Mutations in an antibody Fv modelled against biotin carboxyl carrier protein

The binder covers a patch of strands and adjoining loops, with exposed backbone groups and both nonpolar and charged side chains, on the biotin carboxyl carrier protein of acetyl-CoA carboxylase from Actinomycetes. All structures and outcomes here are computed predictions rather than measurements, and real binding may differ.

Target sequence: MSDVRCPLPGIFHTRPGPGKEPFVLCGDRIEAGAAIGIVEVMKQFTEIRSDVSGTVVSINVADGGTVLPGAVLIVVEED

Starting Fv: VH: QVQLQQSGAELVKPGASVKISCKASGVSFTKFRFNWVKQRPGKGLEWIGQINAGSGRTNYNGKFKGKATLTADKSSSTAYMQLSSLSSEDSAVYFCARFDLERGGPAMDYWGQGTSVTVSS VL: DIQMTQTTSSLSASLGDRVTISCRASQDIYNNLNWYQQKPDGTVKLLIYYADKLQSGVPSRFSGSGSGTDYSLTISNLEQEDIATYFCQQYNSLPATFGGGTKLEIK

Binder residues carry the prefix HC (heavy chain) or LC (light chain), and unprefixed residues belong to the target. Numbering runs sequentially along each chain and follows no antibody scheme. Each candidate is made from and compared with the reference, the best design so far, and its mutations are dropped unless stated otherwise.

Candidate 1 combines HC Pro106 to Leu, LC Tyr30 to Arg and LC Tyr91 to Phe. In the starting design, HC Pro106 rests on Leu25, LC Tyr30 lies across Asn60, Val61 and Ala62, and LC Tyr91 grazes Cys26. Predicted binding is greatly reduced. The Fv cannot be placed reliably, so its new contacts are unknown. Losing the ring at LC position 30 is one possible cause.

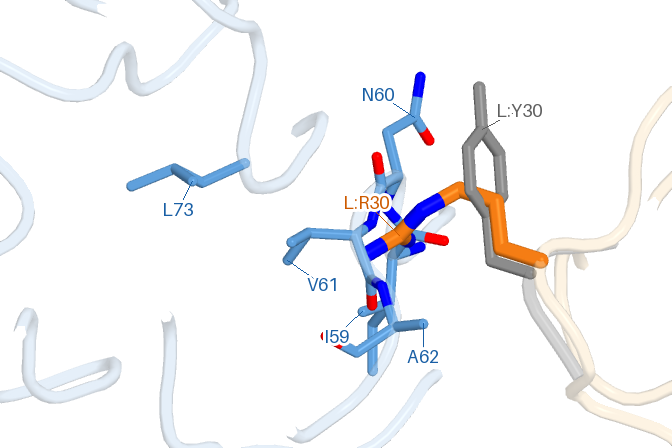
LC Tyr30 to Arg, overlaid on the earlier pose, with the old side chain gray, the new one orange, and target Ile59, Asn60, Val61, Ala62 and Leu73 blue. Throughout, dashed lines are the polar contacts of just the one model drawn; a bond that most other predictions lack is treated as absent in the text.

Candidate 2 carries HC Phe29 to Asp and HC Arg33 to Tyr, both in CDR-H1. The phenylalanine has no steady target contact, while the arginine forms a salt bridge with Asp28. This is a much poorer predicted binder, with no dependable pose. Tyrosine cannot supply the positive charge, and the aspartate may also unsettle the loop.

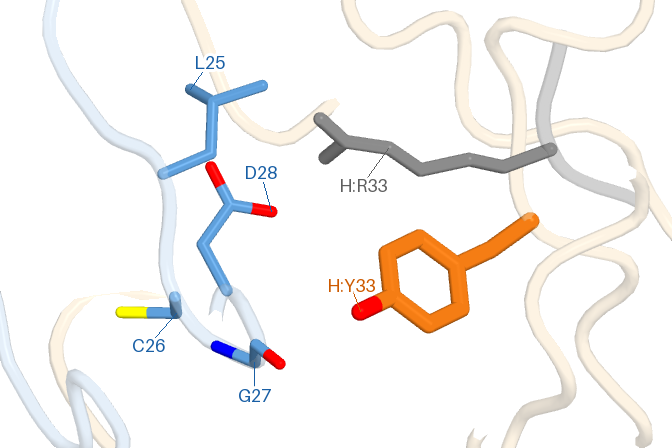
HC Arg33 to Tyr beside Leu25, Cys26, Gly27 and Asp28.

Candidate 3 introduces HC Arg33 to Lys, HC Arg103 to Asp and LC Leu94 to Arg. HC Arg33 pairs with Asp28, HC Arg103 has no persistent partner, and LC Leu94 sits against Cys26 while bonding backbone to backbone with Val57. Predicted affinity decreases sharply, and the binding geometry is uncertain. Lysine keeps the charge but may lack the reach, and arginine may fit badly where leucine made a nonpolar contact.

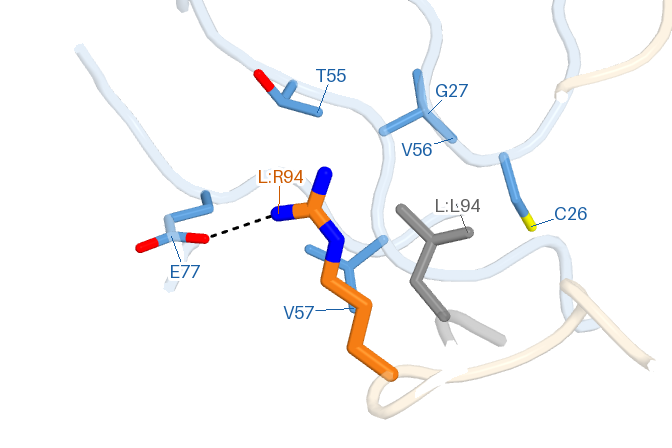
LC Leu94 to Arg with Cys26, Gly27, Thr55, Val56, Val57 and Glu77.

Candidate 4 pairs LC Tyr30 to Phe with LC Leu94 to Arg, altering the contacts with the Asn60–Ala62 loop and with Cys26, respectively. Predicted binding is again greatly reduced, and no trustworthy placement emerges. The arginine, shared with candidate 3, is the likelier cause because the other mutation removes only a hydroxyl, although it is not tested alone.

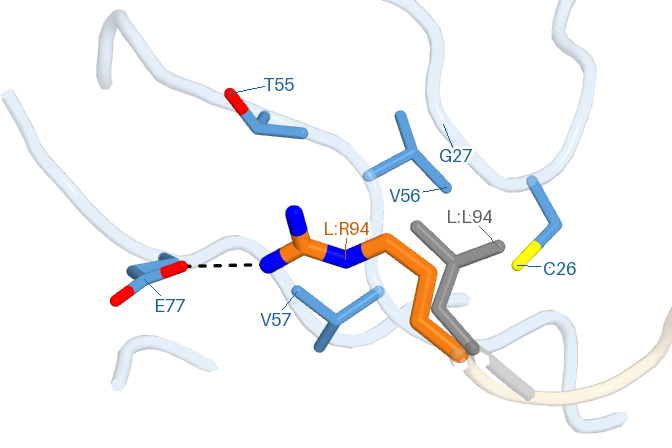
LC Leu94 to Arg near Cys26, Gly27 and the Thr55–Val57 strand.

Candidate 5 contains HC Leu101 to Tyr and LC Tyr30 to Val. The leucine, in CDR-H3, touches Glu21 and Leu25, and the original tyrosine covers Asn60–Ala62. The pair is predicted to impair binding. No reliable pose is available to explain this, but valine may be too short to cover the loop.

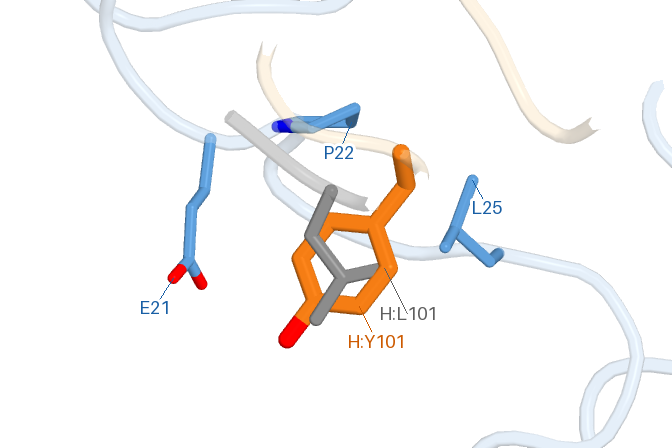
HC Leu101 to Tyr with Glu21, Pro22 and Leu25.

Candidate 6 makes one mutation, LC Ala96 to Phe, at a CDR-L3 position with no steady target contact. Predicted binding is greatly improved, and this becomes the reference. The new ring reaches Cys26, and HC Arg33 gains a hydrogen bond to that residue's backbone, while LC Tyr50 loses its packing against Asp63. Phenylalanine probably fills space that alanine left empty.

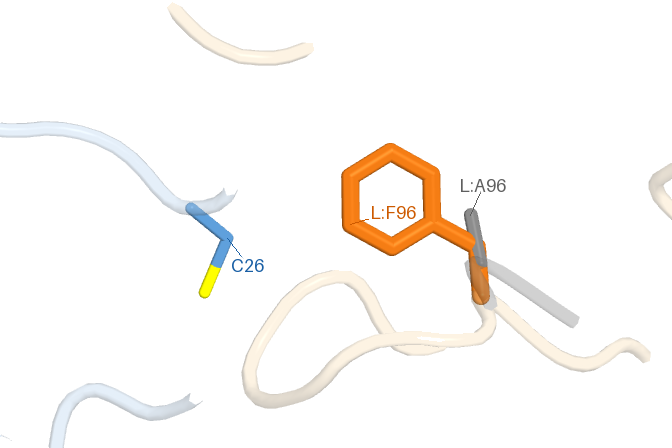
LC Ala96 to Phe beside Cys26.

Candidate 7 combines LC Asn92 to Arg with LC Phe96 to Leu. The asparagine bonds to the Ile59 backbone through both its backbone and its side chain, and the phenylalanine touches Cys26. Predicted affinity decreases steeply. Arginine keeps the backbone pairing but directs its side chain to Asn60, and leucine makes no lasting contact. Either the lost bond or the lost packing could be responsible.

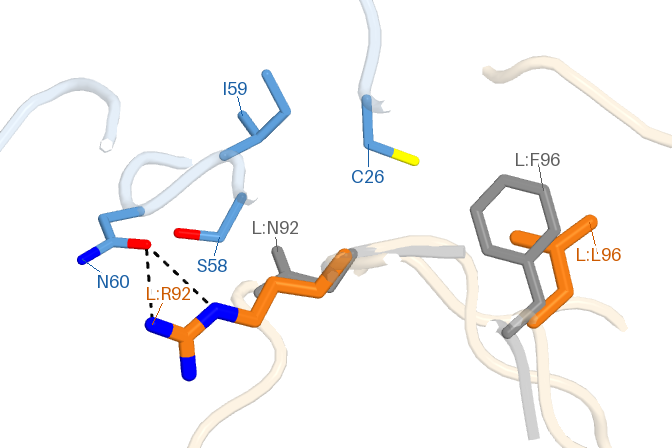
LC Asn92 to Arg and LC Phe96 to Leu with Cys26, Ser58, Ile59 and Asn60.

Candidate 8 carries HC Arg33 to Phe and LC Phe96 to Ile. The arginine engages Leu25, the Cys26 backbone and Asp28, while LC Phe96 rests on Cys26. The result is a far poorer predicted binder. HC Phe33 only brushes Gly27 and Asp28, LC Ile96 has no steady contact, and HC Asn59 stops packing against Gly27. Both mutations appear to loosen the hold on the same target segment.

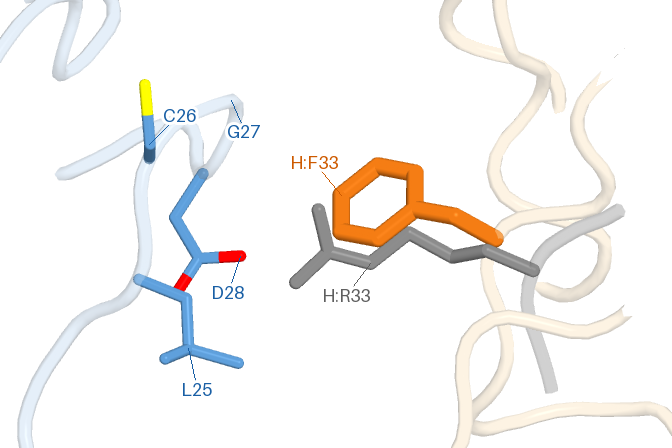
HC Arg33 to Phe alongside the Leu25–Asp28 segment.

Candidate 9 changes only LC Asn92 to Glu, replacing the side chain that bonds to the Ile59 backbone. This is predicted to impair binding severely, and the pose becomes unreliable. Charged glutamate cannot donate a hydrogen bond as asparagine does, and its greater length and negative charge may be unwelcome against this strand.

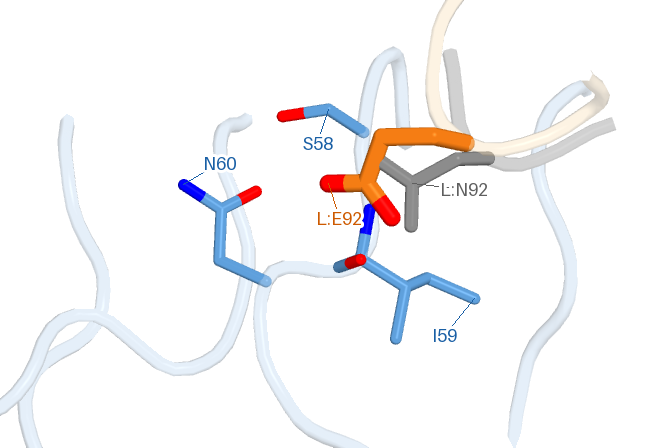
LC Asn92 to Glu with Ser58, Ile59 and Asn60.

Candidate 10 introduces HC Leu101 to Thr, LC Tyr30 to Phe and LC Asn32 to Gln. In the current reference, HC Leu101 has no steady contact, LC Tyr30 covers Asn60–Ala62, and LC Asn32 just reaches Ile59. Predicted affinity increases, and all three mutations pass into the reference. HC Thr101 touches Leu25, and its backbone and that of HC Arg103 bond to Arg15 in place of HC Gly104. LC Phe30 preserves the loop contact, while LC Gln32 hydrogen bonds to the Ile59 backbone. Glutamine's extra length plausibly helps, but its share cannot be separated.

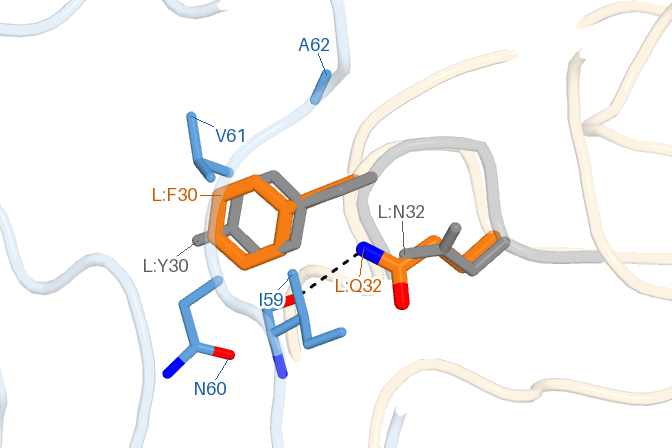
LC Tyr30 to Phe and LC Asn32 to Gln with Ile59, Asn60, Val61 and Ala62.

Candidate 11 contains HC Arg103 to Trp, LC Phe30 to Arg and LC Asn92 to Met. The original residues respectively bond to Arg15 through the backbone, cover Asn60–Ala62, and bond to Ile59 and Asn60. Predicted binding is reduced. Tryptophan merely skims Arg15, Pro18 and Gly19, and LC Arg30 trades ring packing for a bond to the Asn60 backbone. Methionine bonds to Ser58 and Ile59 through its backbone only, and LC Tyr50 loses its hydrogen bond to Asp63. The new contacts apparently fail to compensate for those lost.

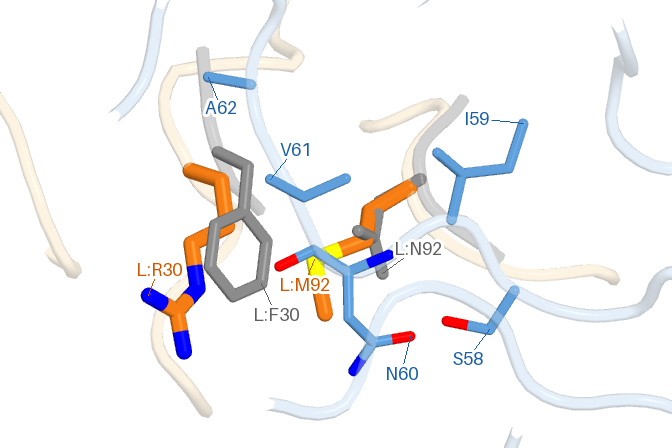
LC Asn92 to Met and LC Phe30 to Arg along the Ser58–Ala62 segment.

Candidate 12 combines HC Arg57 to Asn, HC Glu102 to Gln and LC Ser93 to Leu. HC Arg57, in CDR-H2, lies against Arg29 and bonds to Thr55 and the Gly27 backbone. HC Glu102 grazes Arg15, and LC Ser93 touches Ser58. This is a poorer predicted binder. Glutamine meets Glu21, leucine covers Val57 and Ser58, and HC Gly104 regains its bond to Arg15, but asparagine scarcely reaches Arg29. Losing the long arginine's hydrogen bonds probably outweighs the gains.

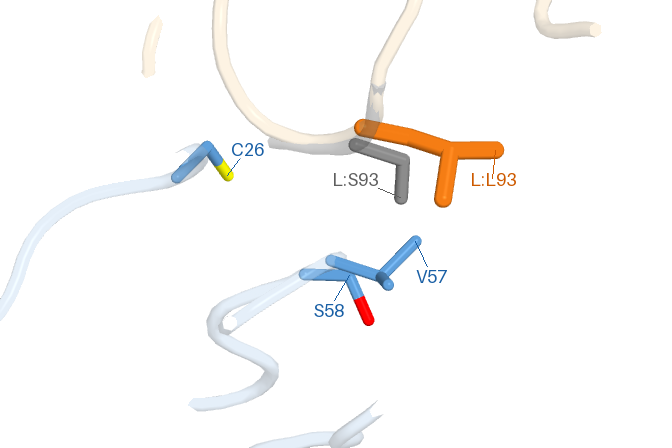
LC Ser93 to Leu with Cys26, Val57 and Ser58.

Candidate 13 pairs HC Phe99 to Tyr with LC Asn92 to Ser. The phenylalanine has no steady target contact, and the asparagine bonds to Ile59 and Asn60. Predicted binding is improved, and both mutations join the reference. Serine retains the backbone and side-chain bonds to Ile59, gives up Asn60, and adds a bond from its backbone to Ser58. A compact donor may fit this strand better, although HC Tyr99, still without a target contact, could contribute indirectly.

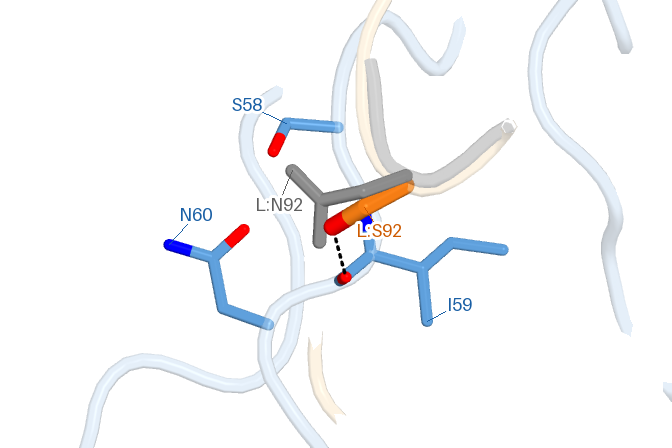
LC Asn92 to Ser beside Ser58, Ile59 and Asn60.

Candidate 14 carries HC Thr101 to Phe, HC Pro106 to Leu and LC Tyr50 to Asn. Both HC residues rest on Leu25, and the CDR-L2 tyrosine bonds to the Asp63 backbone. Predicted binding is essentially unchanged. Both HC replacements still touch Leu25, HC Phe101 also reaches Glu21, and HC Arg33 recovers a bond to the Cys26 backbone, whereas LC Asn50 loses touch with the target. These effects may cancel, or each may be small.

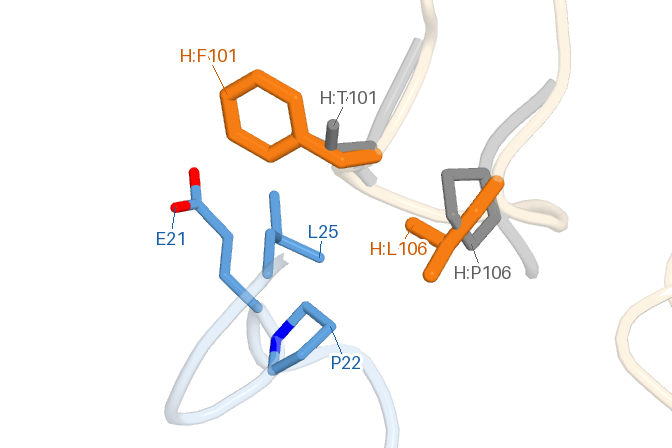
HC Thr101 to Phe and HC Pro106 to Leu with Glu21, Pro22 and Leu25.

Candidate 15 introduces HC Glu102 to Arg, LC Phe30 to Tyr and LC Ala51 to Thr. The glutamate lies near the similarly charged Glu21, the phenylalanine covers Asn60–Ala62, and the alanine has no steady partner. Predicted affinity stays about level. Arginine settles against Glu21, tyrosine keeps the loop contacts, and threonine adds none. Removing the apparent repulsion brings no evident gain, perhaps because water screens these charges.

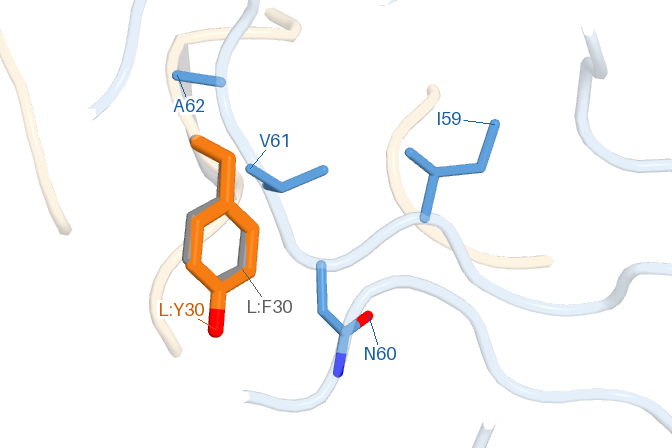
LC Phe30 to Tyr with Ile59, Asn60, Val61 and Ala62.

Candidate 16 makes the single mutation HC Thr101 to Asp, at a residue touching Leu25. Predicted binding is about the same. Aspartate forms a salt bridge with Arg15 and contacts Pro22 instead of Leu25, and HC Glu102 no longer sits close to Glu21. The cost of stripping water from the charges may offset the new pairing.

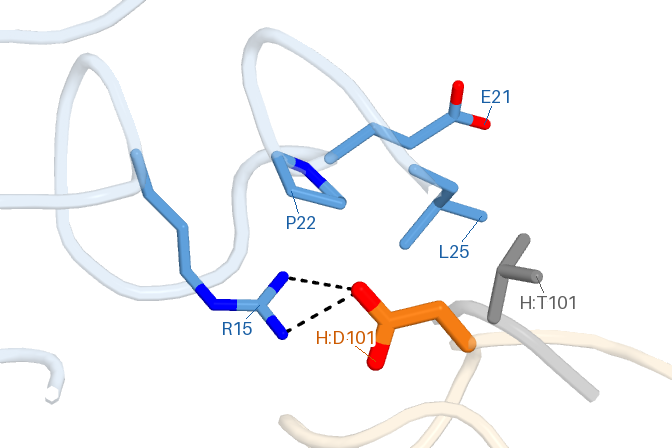
HC Thr101 to Asp among Arg15, Glu21, Pro22 and Leu25.

Candidate 17 changes only LC Phe30 to Tyr, on the CDR-L1 ring that covers Asn60–Ala62. Predicted binding is effectively unchanged. The ring keeps the same partners, while HC Thr101 gains a backbone bond to Arg15 and HC Glu102 packs against Glu21. The hydroxyl seems to matter little, which suggests that the gain in candidate 10 comes from its other mutations.

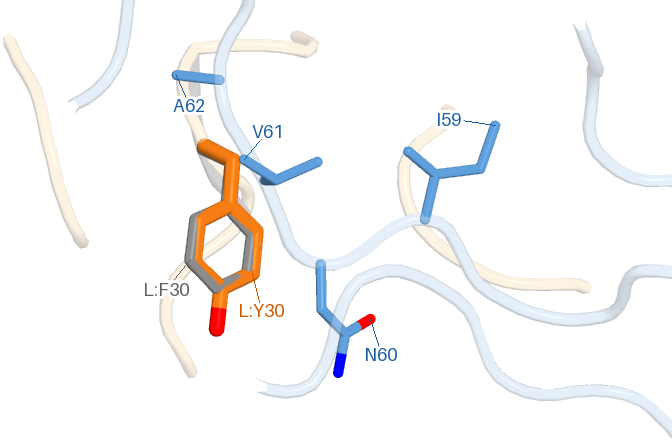
LC Phe30 to Tyr along the Ile59–Ala62 segment.

Candidate 18 carries LC Leu94 to Trp. The leucine contacts Cys26 and Val57 and pairs with the Val57 backbone. Predicted affinity decreases. Tryptophan keeps these interactions and also reaches Gly27, and HC Glu102 packs against Glu21, so the contacts do not explain the decline. The bulky ring may crowd the site.

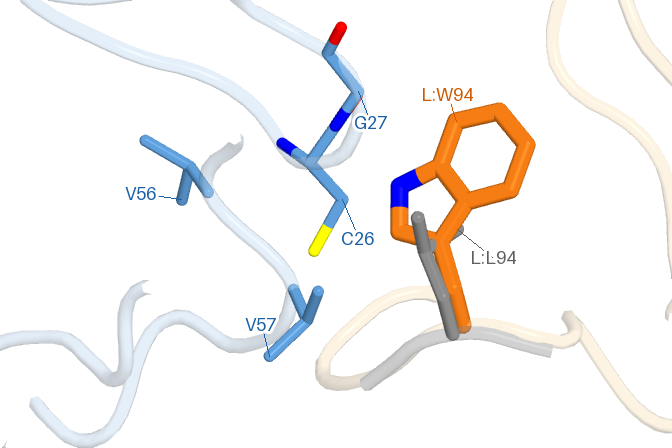
LC Leu94 to Trp with Cys26, Gly27, Val56 and Val57.

The best design overall is candidate 13, a far better predicted binder than the starting Fv, with a confidently modelled interface. It carries HC Phe99 to Tyr, HC Leu101 to Thr, LC Tyr30 to Phe, LC Asn32 to Gln, LC Asn92 to Ser and LC Ala96 to Phe.

Final Fv: VH: QVQLQQSGAELVKPGASVKISCKASGVSFTKFRFNWVKQRPGKGLEWIGQINAGSGRTNYNGKFKGKATLTADKSSSTAYMQLSSLSSEDSAVYFCARYDTERGGPAMDYWGQGTSVTVSS VL: DIQMTQTTSSLSASLGDRVTISCRASQDIFNQLNWYQQKPDGTVKLLIYYADKLQSGVPSRFSGSGSGTDYSLTISNLEQEDIATYFCQQYSSLPFTFGGGTKLEIK

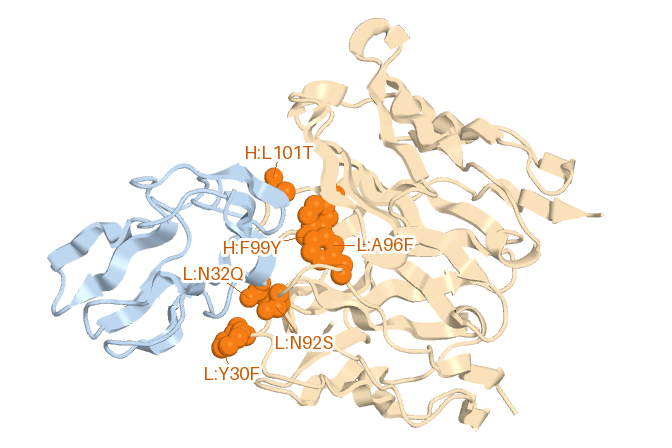
The whole final complex, with the target pale blue, the binder pale orange, and side chains that differ from the start as orange spheres.

The predictions favor a binder that holds two stretches of this target. Around Leu25–Arg29, they favor nonpolar packing on Cys26 from phenylalanine at LC 96, the only gain traced to a single mutation, and from leucine at LC 94. They also favor long arginines at HC 33, for Asp28, and at HC 57, for Gly27 and nearby Thr55, although these are only replaced alongside other mutations. HC Asn59 adds a bond to Gly27, and HC Thr101 and HC Pro106 cover Leu25.

Along Val57–Ala62, the predictions favor backbone pairing through LC 92 and LC 94, a small hydrogen bond donor such as serine at LC 92, probably glutamine at LC 32, and either phenylalanine or tyrosine at LC 30. They argue directly against glutamate at LC 92 and tryptophan at LC 94. Combined mutations also caution against arginine at LC 94, long side chains at LC 92, and loss of the ring at LC 30 or LC 96. HC positions 101, 102 and 106 appear more permissive, and matching the charges of Arg15 or Glu21 from this loop brings no evident increase in predicted affinity.